Reading a minibinder interface on a BrnT family toxin, mutation by mutation

The surface our binder covers is a mixed one: a strand edge and a neighboring loop, a helix that shows two phenylalanines side by side, and a short loop with a proline and a leucine. Charged residues dot the rim. The target is a bacterial BrnT family toxin, the ribonuclease half of a toxin-antitoxin pair. The binder is an 80-residue minibinder. Every structure and outcome I describe is computed, not measured, so whether any of these designs really binds is unknown.

Here is the target sequence: MEFEWDDDKAAANLRKHGVAFEDAVRVFFDPLAIREQDRVVDGEERWQIIGTIGGYTLLLVAHTTTDQNNGKELIRIISARKAEKIERRRYEAS
And here is the starting binder: SEEKKRALSAIHSEYSKKIPEIERLLRERGAGEEEIRRKLWSIGRRLEEKLFPRGRFVPMSDEELRRFMEEARDEALRSV

Two binder helices do the work. On helix 1, the binder's K5, S9, I11, H12 and Y15 run along the target's W5, F3, M1 and F29. On helix 2, R37, L40, W41, L47, E48 and L51 cover P31, L32, F29 and R26, and F52 follows in a loop. I compare each variant with the best design so far, the parent sequence.

The first variant carries K to Q at position 5, on helix 1, and R to D at position 37, on helix 2. This form of the binder is predicted to grip the target far less tightly. In the parent sequence, K5 pairs with the target's D7 and hydrogen-bonds to the backbone of W5, while R37 covers L32 and hydrogen-bonds to the backbone of S94. The variant has no trustworthy modelled placement, so its new contacts can't be read. Both mutations remove a positive charge, which may hurt beside D7, but we can't split the blame. The parent stays.

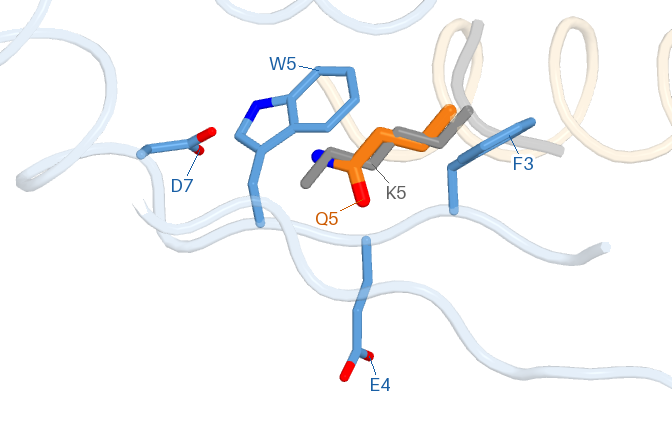
K to Q at position 5, old side chain gray and new one orange, with the target's F3, E4, W5 and D7 in blue. The close-ups each come from a single predicted structure, whose polar contacts are dashed; some don't hold up in repeat predictions, and the text doesn't count them.

Next, H to A at position 12, in the middle of helix 1. This mutation makes predicted binding stronger. H12 touches the target's M1, F3, F28 and F29 and hydrogen-bonds to the backbone of F28. A12 gives up F28 altogether but keeps M1, F3 and F29. Perhaps a small, nonpolar side chain simply suits this greasy pocket better than a polar ring. The mutation stands alone, so the credit is its own, and A12 joins the parent sequence.

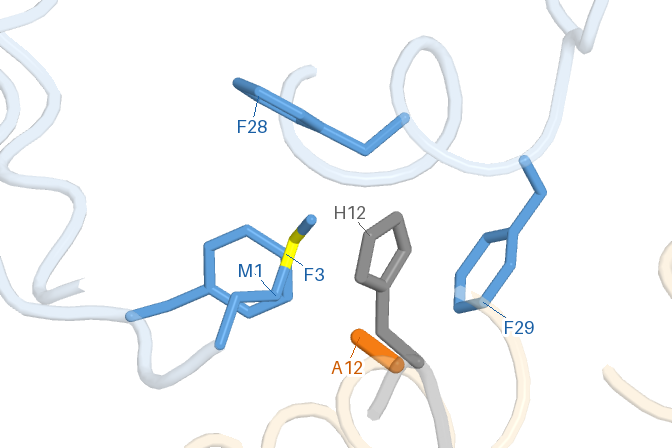
H to A at position 12, with the target's M1, F3, F28 and F29.

Now K to L at position 4, near the start of helix 1, and R to M at position 45, on helix 2. Binder with both mutations — a stronger predicted hit than the parent sequence. L4 still rests against the target's E22, as K4 did. M45 gives up G54 and only grazes G55, where R45 touched both. Elsewhere, the binder's L8 now meets F3, and E48 lets go of I53. The contacts don't explain the gain, and the pair can't be separated. Both mutations carry forward.

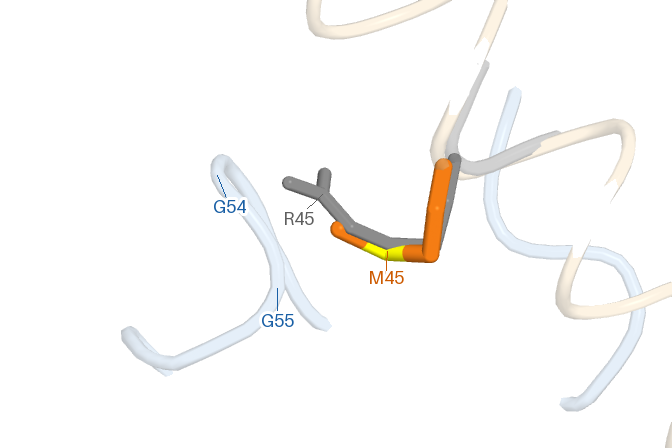
R to M at position 45, with the target's G54 and G55.

The following variant takes M back to R at position 45 and adds E to A at position 49, also on helix 2. This form is predicted to grip the target less tightly. R45 regains G54 and G55, and even hydrogen-bonds to the backbone of G54. Position 49 has no steady target contact before or after. So a richer set of contacts comes with a worse prediction, and the model doesn't show why. Perhaps a charged arginine pays more to leave water than methionine does. M45 and E49 remain.

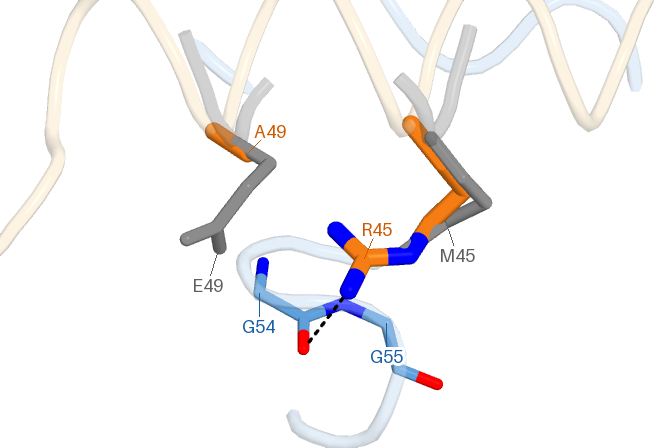
M to R at position 45 and E to A at position 49, with the target's G54 and G55.

Then K to R at position 17 and I to L at position 19, both toward the end of helix 1. Together they make predicted binding stronger. Position 17 has no steady contact in either version. I19 only skims the target's P31, whereas L19 sits firmly against it, and the binder's L47 and L51 now both meet F29. The added nonpolar contact at P31 is a plausible reason, though the test doesn't isolate it. R17 and L19 are carried forward.

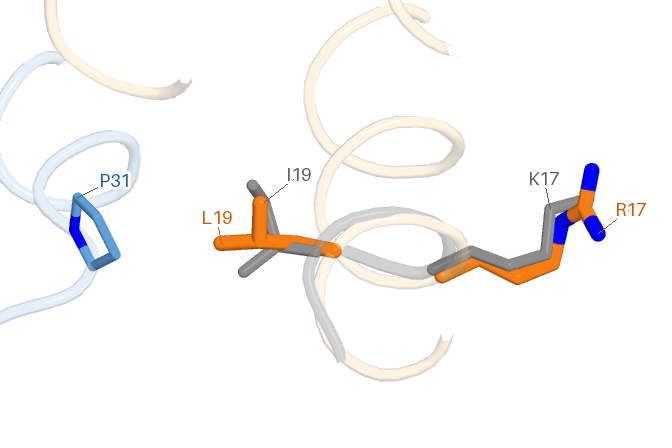
I to L at position 19 and K to R at position 17, with the target's P31.

On helix 2, we try R to H at position 37 and L to I at position 51. Binder with these mutations — a comparable predicted hit to the parent sequence. H37 still covers L32 but loses the hydrogen bond to the backbone of S94. I51 keeps its contact with F29, as we might expect from a side chain of the same size and greasiness. Neither change is adopted.

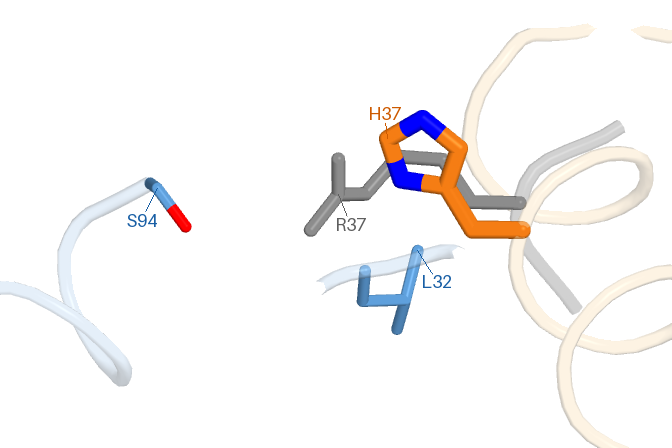
R to H at position 37, with the target's L32 and S94.

Next come Y to E at position 15, on helix 1, and F to R at position 52, in the loop after helix 2. This form is predicted to grip the target far less tightly. In the parent, Y15 lies against F29 and hydrogen-bonds to its backbone, and F52 covers the target's R26. The variant's modelled position is too uncertain to read. One likely problem is charge: a glutamate meets a phenylalanine, and an arginine meets another arginine. The parent keeps Y15 and F52.

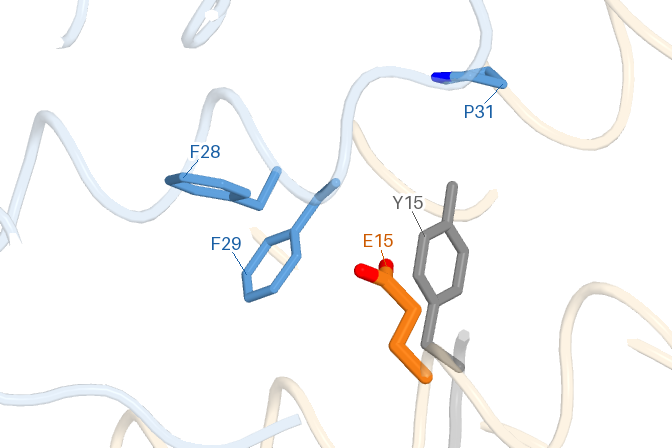
Y to E at position 15, with the target's F28, F29 and P31.

Staying with position 52, we now try F to Y there, with L to I at position 47 on helix 2. The pair makes predicted binding no different. I47 still meets F29 and Y52 still covers R26, so greasy is traded for greasy and aromatic for aromatic. The binder's M45 gains G55, while E48 loses its packing against R26. The parent sequence is unchanged.

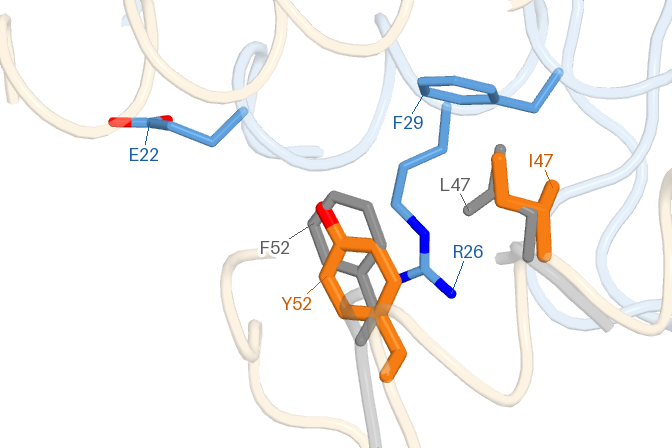
F to Y at position 52 and L to I at position 47, with the target's E22, R26 and F29.

Three mutations at once now: L to S at position 4 and S to A at position 9, both on helix 1, and F to M at position 52. Binder with this trio — a far weaker predicted hit than the parent sequence. L4 had rested on E22, S9 had touched E2 and hydrogen-bonded to the backbone of F3, and F52 had covered R26. No dependable placement remains to show what replaces them. Alanine can't make S9's side-chain hydrogen bond, which may matter, but three changes share the result. None is kept.

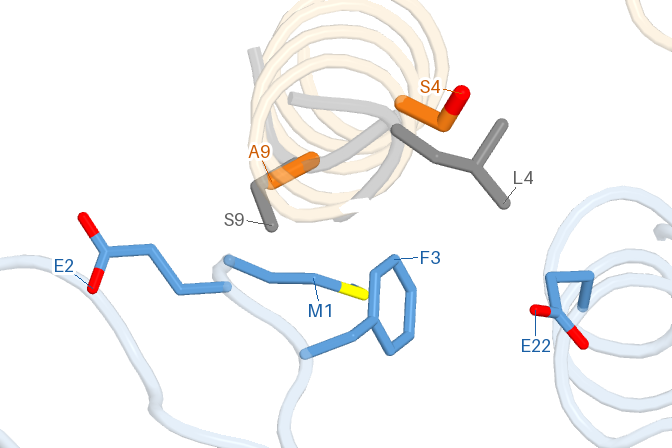
S to A at position 9 and L to S at position 4, with the target's M1, E2, F3 and E22.

Another trio: K to E at position 5, W to F at position 41 and E to L at position 48, the last two on helix 2. This form is predicted to grip the target more tightly. E5 loses the salt bridge and sits near D7, a like charge, though it still touches W5 and adds E4. F41 keeps D30, L32 and T52 and gains P31. L48 gives up its salt bridge with R26 and its hydrogen bond to the backbone of G54, but reaches F29 and I53. More nonpolar contact on helix 2 may outweigh the lost charge pairs. All three mutations enter the parent sequence together, with the credit undivided.

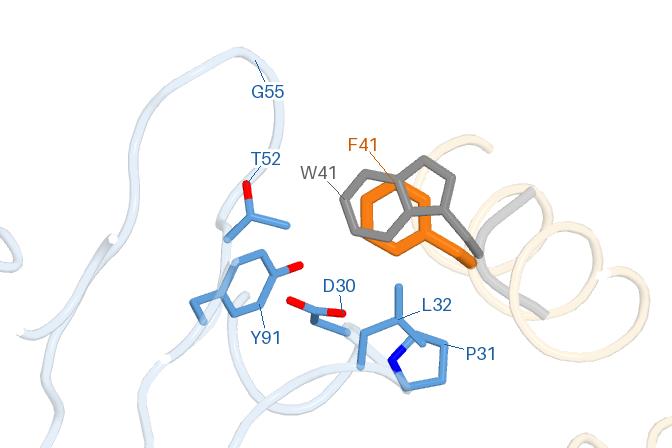
W to F at position 41, with the target's D30, P31, L32, T52, G55 and Y91.

We go on to L to K at position 19, R to I at position 37 and F to Y at position 52. They make predicted binding far weaker. K19 has no steady contact, so P31 loses its leucine. I37 moves onto P31 and gives up both L32 and the backbone of S94. Y52 only brushes E22 and leaves R26. The binder's Y15 and S16 also lose their hydrogen bonds to the backbones of F29 and M1. A charged lysine suits a proline poorly, which may contribute. The parent stands.

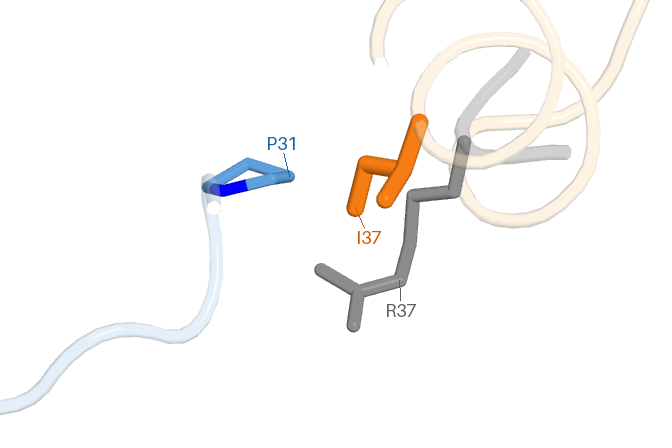
R to I at position 37, with the old binder laid onto the new pose and the target's P31.

Back to helix 2, with F to L at position 41 and L to Y at position 51. Binder with this pair — a far weaker predicted hit than the parent sequence. L41 keeps D30, P31 and T52 but loses L32, and Y51 has no steady contact where L51 met F29. On helix 1, L19 leaves P31 and S13 leaves K72. Tyrosine may be too bulky or too polar for position 51. F41 and L51 stay.

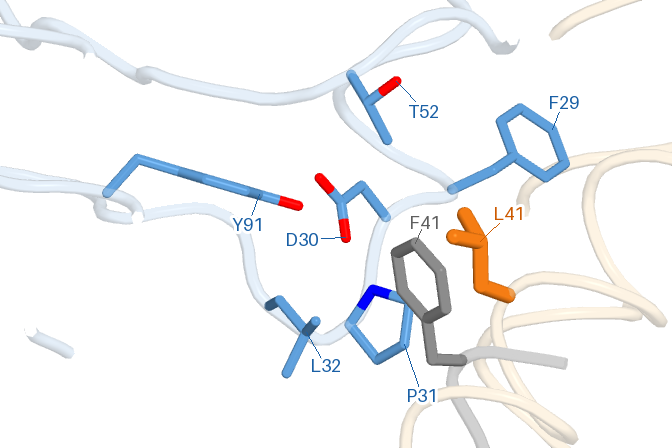
F to L at position 41, with the target's F29, D30, P31, L32, T52 and Y91.

Helix 1 now takes three mutations: I to M at position 11, A to G at position 12 and Y to R at position 15. This form is predicted to grip the target far less tightly. In the parent, I11 meets F29, A12 sits among M1, F3 and F29, and Y15 both covers F29 and hydrogen-bonds to its backbone. The variant's placement can't be trusted, so we can't say which loss matters most. Arginine does swap an aromatic ring for a charge. Nothing carries over.

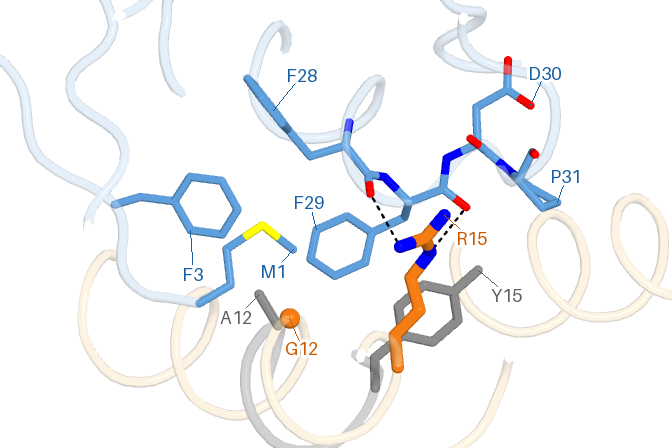
Y to R at position 15 and A to G at position 12, with the target's M1, F3, F28, F29, D30 and P31.

Still on helix 1: S to D at position 13, S to D at position 16 and L to F at position 19. Together they make predicted binding far weaker. This one is instructive, because D13 gains a salt bridge with the target's K72, though it loses S13's hydrogen bond to the backbone of M1. D16 keeps its contacts with M1, and F19 still meets P31. Elsewhere, L47 lets go of F29. The local contacts don't account for so large a drop. The parent sequence keeps all three of its residues.

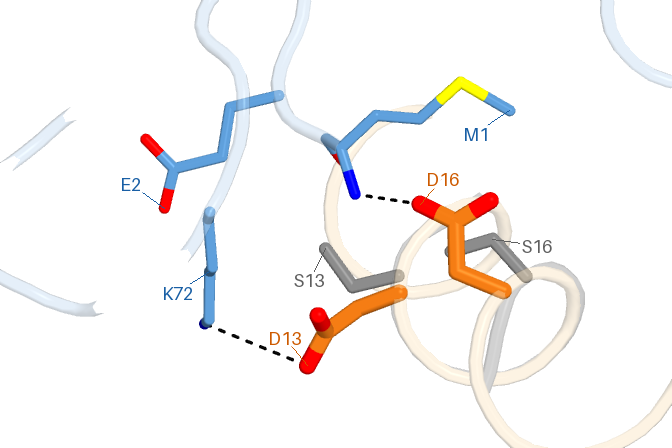
S to D at positions 13 and 16, with the target's M1, E2 and K72.

Next, Y to L at position 15 and L to W at position 48. Binder with both — a far weaker predicted hit than the parent sequence. Y15 had its ring on F29 and its hydrogen bond to the backbone there, and L48 had touched R26, F29 and I53. The new placement is unreliable. Leucine is greasy but can't make tyrosine's side-chain hydrogen bond, and tryptophan may be too large at position 48. Y15 and L48 remain.

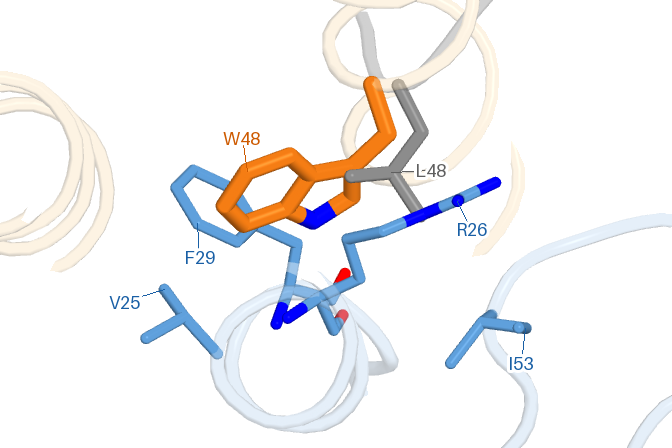
L to W at position 48, with the variant laid onto the earlier design's pose and the target's V25, R26, F29 and I53.

A single mutation follows: L to G at position 4. This form is predicted to grip the target less tightly. L4 had touched W5 and E22, and G4 has no steady contact. The binder's L8 shifts from E22 to F29, and E5 loses E4. Glycine has no side chain to cover W5, which probably explains the result. Here the mutation is isolated, and L4 stays.

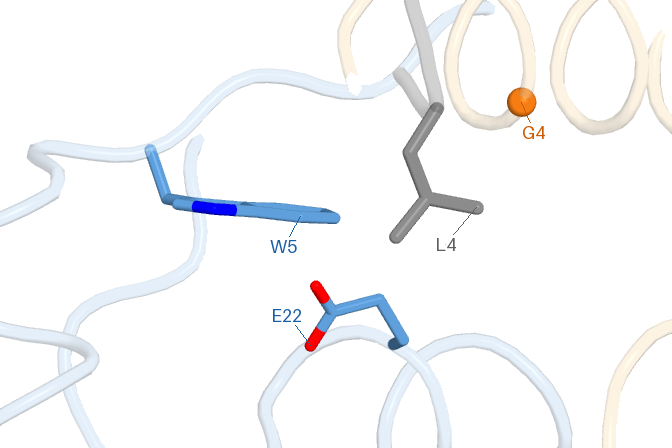
L to G at position 4, with the target's W5 and E22.

Then E to K at position 5, E to I at position 14 and L to Q at position 48. The trio makes predicted binding no different. K5 recovers the salt bridge with D7 and the hydrogen bond to the backbone of W5. I14, like E14, has no steady contact. Q48 trades F29 and I53 for hydrogen bonds to R26 and to the backbones of R26, T52 and G54. Polar bonds seem to stand in for greasy contact here. The parent sequence is kept.

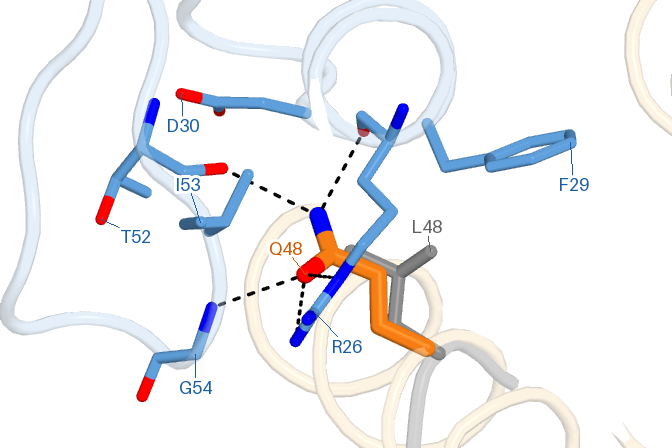
L to Q at position 48, with the target's R26, F29, D30, T52, I53 and G54.

So the best design overall is the parent sequence as it stood after E5, F41 and L48 came in. It also carries L4, A12, R17, L19 and M45, and it is predicted to be far better than the start: SEELERALSAIASEYSRKLPEIERLLRERGAGEEEIRRKLFSIGMRLLEKLFPRGRFVPMSDEELRRFMEEARDEALRSV

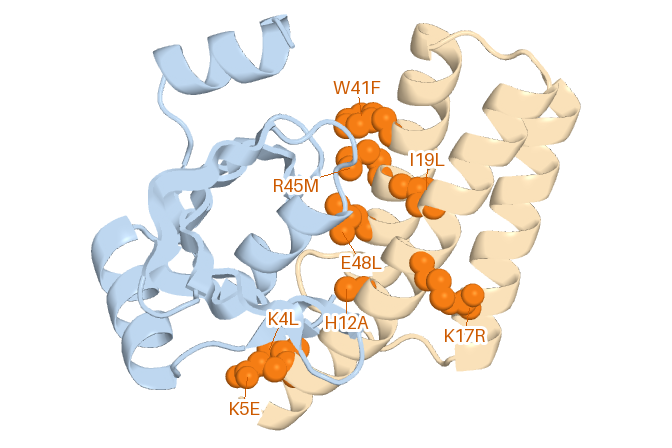
The whole final complex, target pale blue and binder pale orange, with the side chains that differ from the start as orange spheres.

What does this target want from a binder? The predictions favor a greasy core around the target's F29, with a few well-placed polar contacts at its edge. The clearest lessons come from single mutations: a small alanine at position 12, among M1, F3 and F29, and a leucine rather than glycine at position 4, against W5 and E22. Position 15 looks like an anchor. Glutamate, arginine and leucine there all come with far worse predictions, though always alongside other mutations, so tyrosine is the safe choice. Positions 47 and 51 accept leucine or isoleucine. Leucine at 19 and phenylalanine at 41 are favored, with less certainty because neither was tested alone. Position 48 takes leucine or, in company, glutamine.

At the rim, position 5 tolerates lysine or glutamate, and position 37 does well with arginine or histidine. Position 52 is best left aromatic, facing R26. Be wary of aspartate at 13, 16 or 37, of lysine at 19, and of bulky tryptophan at 48, remembering that each appeared only in a group. And don't count contacts alone: arginine at position 45 touches more of the target than methionine, yet the predictions lean toward methionine.